# Nanobody designs against a glutaredoxin family protein from Psychrobacter

Target sequence: MHNDNSIKTLRNRVVAARPDLGNIENIDQWWLLGTTGCHLCDVATQLLTQFQAVQPITYQYVDIADFDESLMMEFATSIPVLLTKTQRLDYPFSVMDLQQLLAS

Starting nanobody, numbered sequentially along the chain: QVQLQESGGGLVEAGGSLRLSCLGSGLISSLYLMGWFRQAPGKEREFVASIFWATGKTNYADSVKGRFTISRDNAKNTVYLQMSSLKPEDTAVYYCAGPGGAGFAVWGQGTQVTVSS

Here is the predicted structure of the unmutated complex.
Amino acid sequence: MHNDNSIKTLRNRVVAARPDLGNIENIDQWWLLGTTGCHLCDVATQLLTQFQAVQPITYQYVDIADFDESLMMEFATSIPVLLTKTQRLDYPFSVMDLQQLLAS
Amino acid sequence: QVQLQESGGGLVEAGGSLRLSCLGSGLISSLYLMGWFRQAPGKEREFVASIFWATGKTNYADSVKGRFTISRDNAKNTVYLQMSSLKPEDTAVYYCAGPGGAGFAVWGQGTQVTVSS
Repeated sequence: MHNDNSIKTLRNRVVAARPDLGNIENIDQWWLLGTTGCHLCDVATQLLTQFQAVQPITYQYVDIADFDESLMMEFATSIPVLLTKTQRLDYPFSVMDLQQLLAS
Repeated sequence: QVQLQESGGGLVEAGGSLRLSCLGSGLISSLYLMGWFRQAPGKEREFVASIFWATGKTNYADSVKGRFTISRDNAKNTVYLQMSSLKPEDTAVYYCAGPGGAGFAVWGQGTQVTVSS
């Protein structure tokens, strides 16, 4: 019933496409899924960079163009998507949403 | 808002070729990803091919790999689908589409492709 199980499965699919994200230094980071040319992905990047300056999080940008068709289609019309160990947050999201995500 | 218009469909014999075009009324580059989909009568719309506008990176459904090629021409504000080695099972209405807030929300009217044996 928990999103945690479905999120864990989704994260495993992302690691299969990007094995470097499974490394110890990357696996606990927030992953911002996006692609080049996506204006809202640029907006989300700025928001996370500003949030990271004042809160103890790290994030990594993940370009969905690196994914195969089935995984790419999971995100293609939803980006920017923030994917953590336990939650998925589709744009739009605000600083308040990020604060709630950090507190969970 | 970008509006999309497909063209180039028609009747073709099996083994033949067609090139479909998708022309935008506004800059298609504002849609970071463009795709071609198709729908036969009574069936679900299915993915055919996609192209990321900035990088030119492409993806294809297994059923069309090696036969279809998606491309874009920024100067002409157009996305193309070159179809070769056509089979009767390729018969469908073909749509171009891009993202628009909630899923693929920017769609063309469609163009009919009919492949006869």

All structures and binding effects described here were predicted by computation, not measured in a laboratory.

## Y32F + G103L

The first design, Y32F + G103L, was predicted to bind worse than the starting nanobody, which remained the reference. In CDR1, Y32 had rested against the target's T35, G37, C38 and I79 and hydrogen-bonded to its A76 backbone. G103, in CDR3, had only grazed the target's T77. Phenylalanine lacks tyrosine's hydroxyl and leucine adds bulk, but the design had no reliable pose, and either replacement could have been responsible.

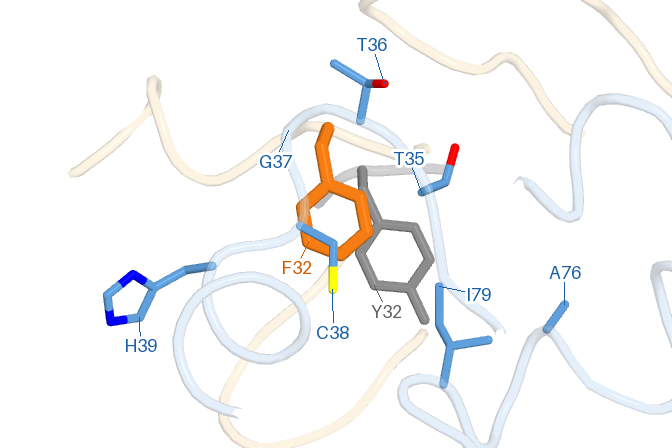
Y32F near target residues T35, C38, A76 and I79, with the old side chain in gray, the new one in orange and the target's residues in blue. In every panel, a dashed line is a polar contact in that particular model; a bond that most other predictions lack is treated as absent in the text.

## Y32L

Y32L alone gave a predicted loss. Leucine offers neither a flat aromatic ring nor a side-chain hydrogen bond donor, so it probably could not reproduce tyrosine's fit. The model did not settle on a binding position.

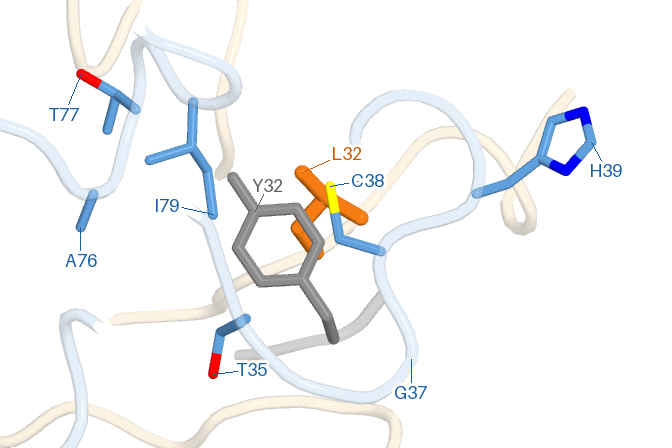
Y32L beside the target's T35, C38, A76 and I79.

## A105F

A105F brought a large predicted gain and became the reference. This CDR3 alanine had made no consistent contact, whereas phenylalanine reached the target's M73 and T77. A broad ring suits methionine's flexible, nonpolar side chain, which may explain the gain.

Elsewhere, the binder's L33 picked up the target's M72, while its F47, N59 and F104 lost contact with the target's M73, M72 and T77, respectively.

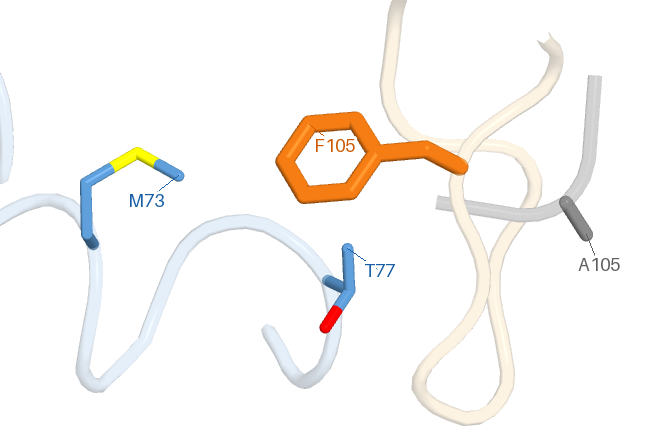
A105F with target residues M73 and T77.

## P99A

P99A was superior by the score and was carried forward. Both proline and alanine at this CDR3 position lay against the target's T77, so the larger differences were elsewhere. The binder's A102 gained a backbone hydrogen bond to the target's I79 and a contact with its Y91. Meanwhile, L33 let go of the target's M72, and F37 and F105 of its M73. Removing proline's rigid ring may have let the loop settle more favorably.

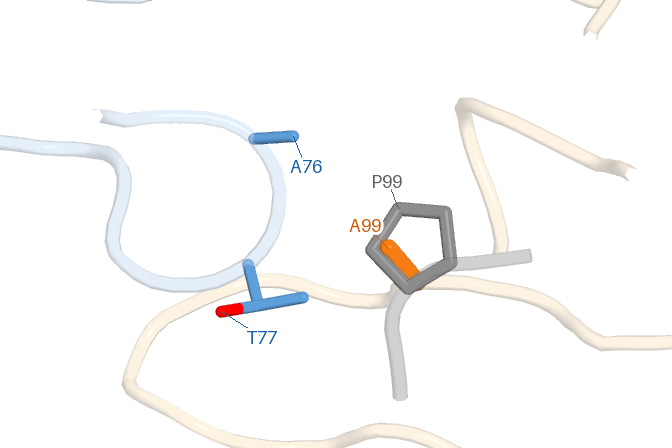
P99A next to the target's A76 and T77.

## L33F

L33F left predicted binding about the same, and the reference kept leucine. In CDR1, L33 had only brushed the target's M72 and A76, while phenylalanine packed against both and against M73. The binder's framework residues F37 and F47 also gained contacts with this methionine patch. The ring evidently fitted, but the contacts did not explain why it brought no advantage.

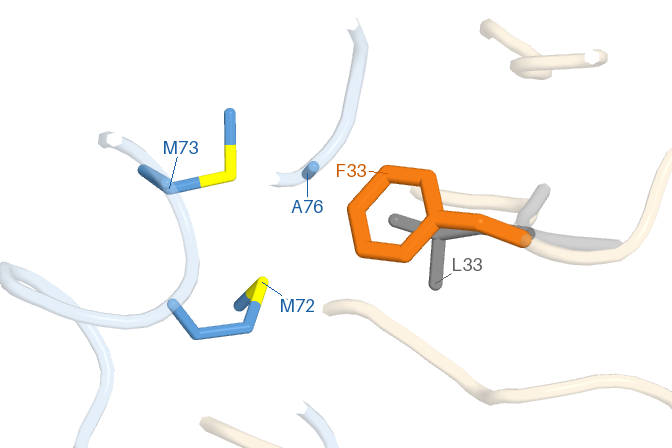
L33F alongside target residues M72, M73 and A76.

## A102V

A102V was expected to hurt binding and was dropped. In CDR3, A102 had formed backbone hydrogen bonds with the target's T77 and I79 and touched its Y91. Valine added the target's L40 but lost the I79 bond, and the binder's A99 slipped off T77. Gains elsewhere, including a salt bridge from the binder's K57 to the target's D66, did not compensate. A branched side chain may have shifted the loop unfavorably.

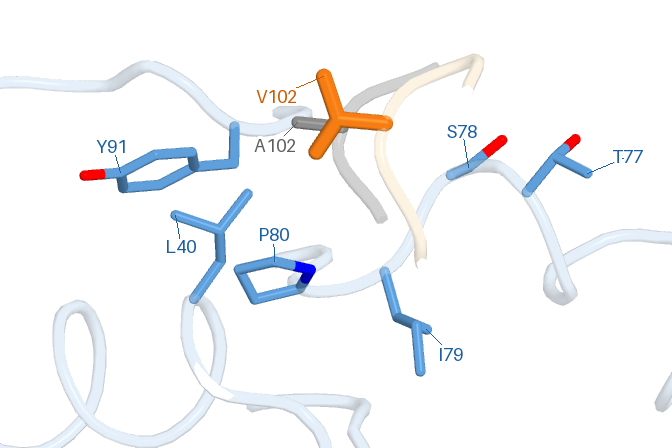
A102V among the target's L40, T77, I79 and Y91.

## Y32W + A54P

With Y32W + A54P, the predicted loss was large. Y32 had been holding the target's T35, C38, I79 and A76 backbone, and A54 in CDR2 had touched its T36. Tryptophan might have crowded the first site, or proline might have distorted CDR2. No dependable pose emerged to help separate the two.

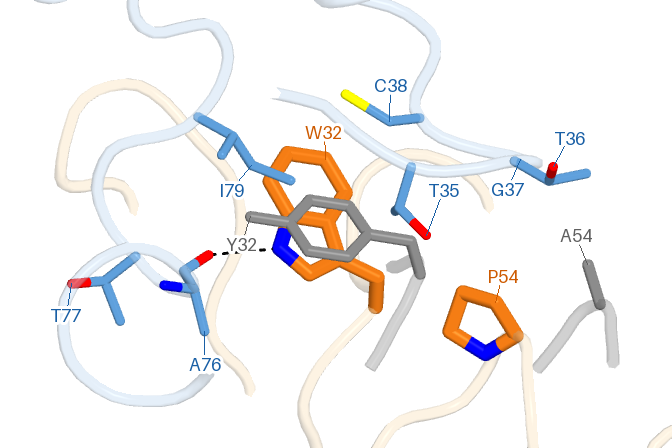
Y32W + A54P near target residues T35, T36, C38 and A76.

## Y32F + F52W

Y32F + F52W was far inferior by the score, and its placement on the target was uncertain. In the reference, the CDR2 residue F52 sat against the target's T35, I64, A65 and M72, a largely nonpolar surface well suited to a phenyl ring. Tryptophan may have been too large there, although the design also lacked the Y32 hydroxyl.

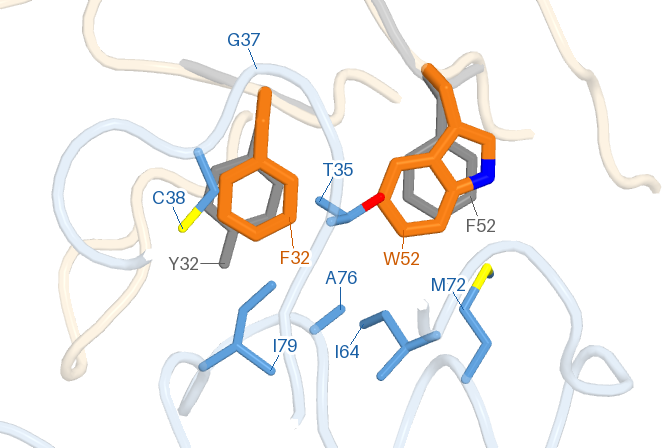
Y32F + F52W with the target's T35, C38, I64, M72 and A76.

## F52L + A99P

F52L + A99P was predicted to bind much worse. Leucine offered less surface to the patch that F52 had covered, and restoring proline undid the earlier gain beside the target's T77. Both could have contributed, and the new contacts could not be read with confidence.

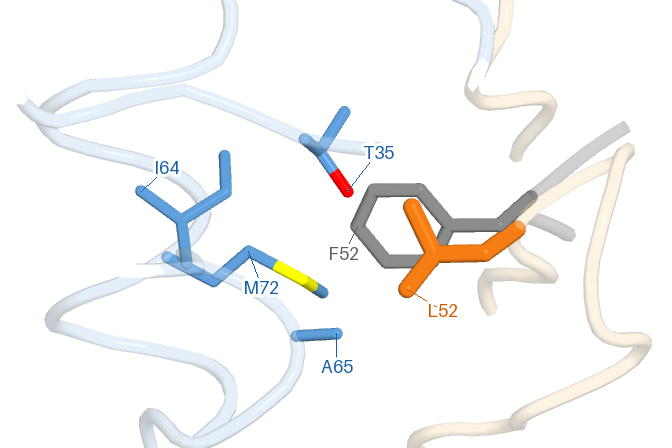
F52L facing target residues T35, I64, A65 and M72.

## A99Q

A99Q caused a large predicted loss and left no trustworthy pose. Alanine had met the target's T77 with just a methyl group, whereas glutamine is long and polar. Together with alanine's advantage over proline, this suggested a tight position that favored a small side chain.

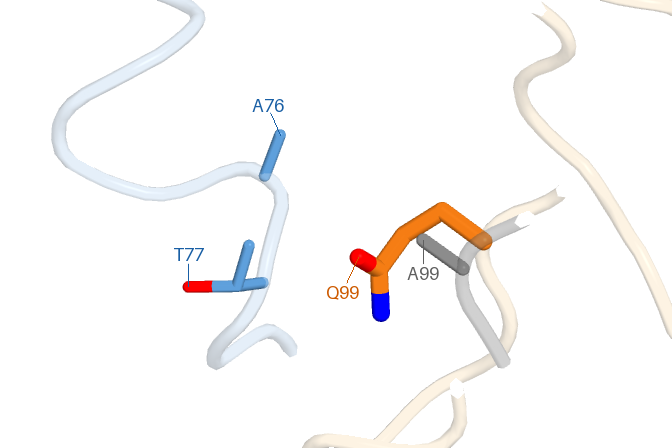
A99Q close to the target's A76 and T77.

## L33H

L33H was expected to hurt badly. Although leucine had made only glancing contact with the target's M72 and A76, the histidine design could not be placed reliably. Phenylalanine had been tolerated here, so polarity seemed a likelier problem than size. Histidine's nitrogens may have lacked partners in these nonpolar surroundings.

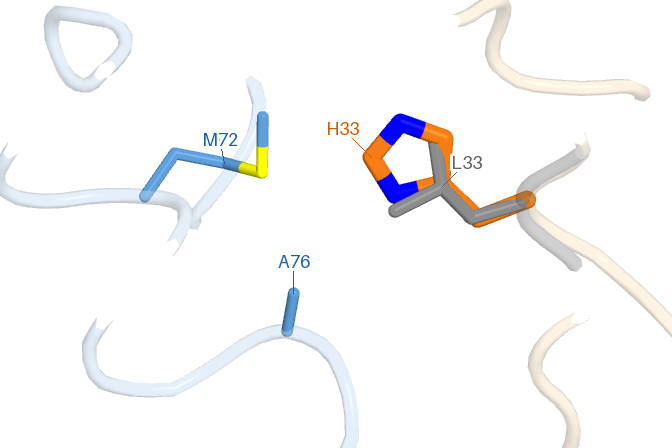
L33H, laid onto the earlier design's pose, beside target residues M72 and A76.

## Y32F + A102V

Y32F + A102V was inferior by the score. F32 kept tyrosine's packing against the target's T35, C38 and I79, but merely touched A76 instead of hydrogen-bonding to it. V102 kept both backbone bonds this time and traded the target's Y91 for S78. The binder's A99 moved from the target's T77 to A76, to which G101 gained a backbone bond. Since A102V had already been unfavorable alone, the missing hydroxyl could not be assigned the blame.

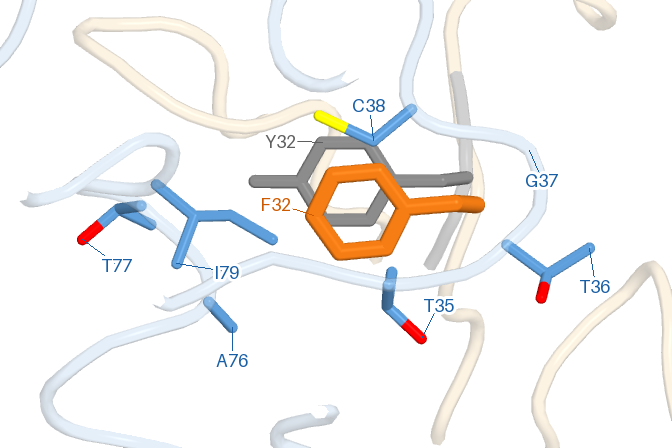
Y32F amid the target's T35, C38, A76 and I79.

## Y32M

Y32M produced a large predicted loss. Methionine still reached the target's T35, C38 and I79, but the hydrogen bond to the A76 backbone was gone. Touching the same residues was apparently not enough without tyrosine's hydroxyl and rigid ring.

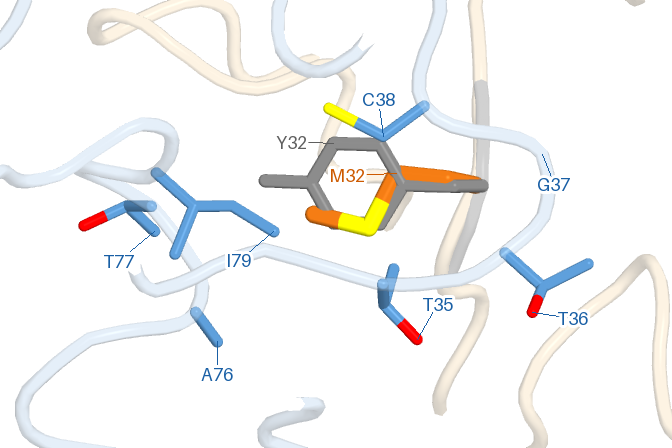
Y32M with target residues T35, C38, A76 and I79.

## Y32S

Y32S was also predicted to bind far worse. Of tyrosine's partners on the target, serine retained only C38. It has a hydroxyl, but was presumably too short to carry it to A76 or to fill the space between T35 and I79.

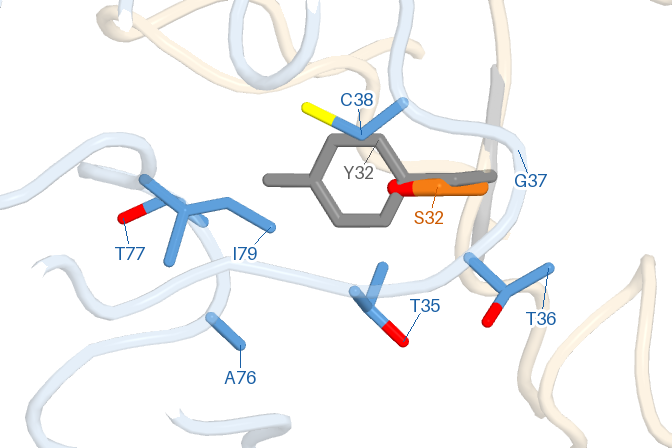
Y32S near the target's T35, C38, A76 and I79.

## A54V + F104K

A54V + F104K gave a predicted gain and became the new reference. Like alanine, V54 touched the target's T36, though with more nonpolar surface to offer. In CDR3, K104 only skimmed the target's T77, as phenylalanine had, and lysine may have suited a position so little engaged.

The binder's F37, F47 and F105 all regained the target's M73, while A102 lost both backbone bonds and its contact with the target's Y91. Those bonds thus appeared dispensable. Neither replacement was tested alone, so the credit belonged to the pair.

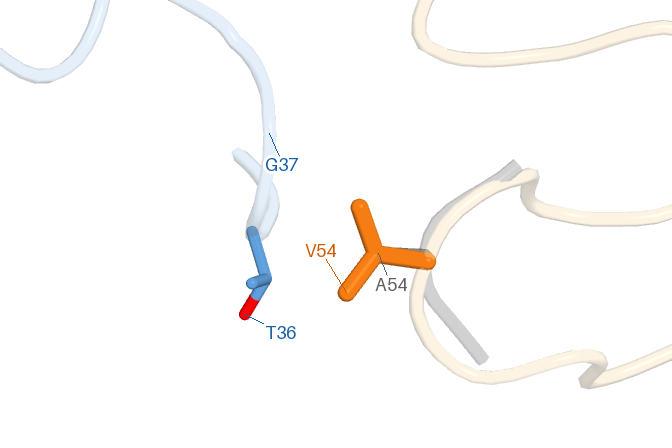
A54V beside target residues T36 and G37.

## Y32R + F52L

Y32R + F52L was far inferior by the score, with no convincing pose. It removed two aromatic rings at once, putting a charge where Y32 had met the target's C38 and I79 and a smaller side chain where F52 had met its I64 and M72. Their separate costs remained unknown.

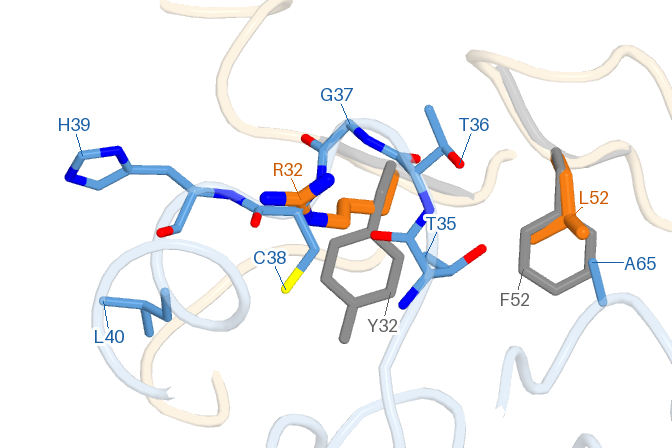
Y32R + F52L, laid onto the earlier design's pose, near the target's T35, C38 and A65.

## W53L + T55S

W53L + T55S was expected to help binding and was kept. Neither tryptophan nor leucine at position 53 made lasting contact with the target. T55 had grazed the target's T36, and S55 grazed its A65 instead. Smaller side chains might have eased the shape of CDR2, but the contacts did not account for the gain.

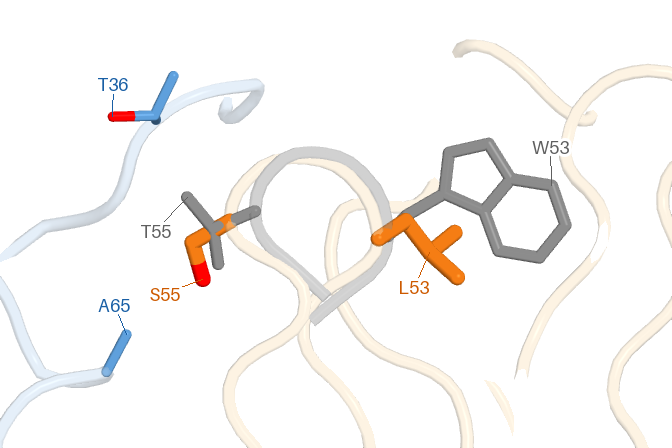
W53L + T55S with target residues T36 and A65.

## What the target wants from a binder

The best design combined W53L + A54V + T55S + P99A + F104K + A105F. It had a confidently modelled interface and was predicted to bind far better than the starting nanobody.

Final sequence: QVQLQESGGGLVEAGGSLRLSCLGSGLISSLYLMGWFRQAPGKEREFVASIFLVSGKTNYADSVKGRFTISRDNAKNTVYLQMSSLKPEDTAVYYCAGAGGAGKFVWGQGTQVTVSS

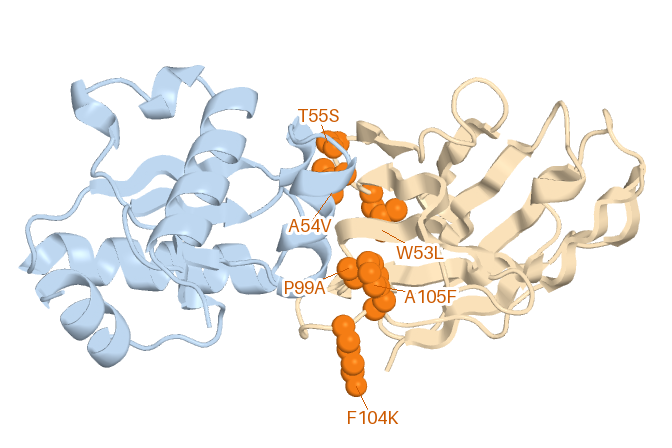
The whole final complex, with the target in pale blue, the binder in pale orange and the side chains that differ from the start as orange spheres.

The predictions favored tyrosine at binder position 32, with its ring against the target's T35, C38 and I79 and a hydrogen bond to the A76 backbone. They also favored aromatic cover for the target's methionines. F52 lay on M72 and the neighboring T35, I64 and A65, while F37, F47 and F105 gathered on M73. Adding F105 was the largest single gain.

Near the target's T77, the preference was for small residues: alanine at binder positions 99 and 102, with G103 making a backbone hydrogen bond in the final model. Position 33 accepted either leucine or phenylalanine. Completing the interface, the binder's V54 touched the target's T36, K57 formed a salt bridge with its D66, and N59 hydrogen-bonded to its E69 backbone, although those last two binder positions were never varied.

The predictions argued against replacing Y32, and against histidine at 33, glutamine or proline at 99 and valine at 102. Every design that replaced F52 also lost ground, though always alongside a second replacement.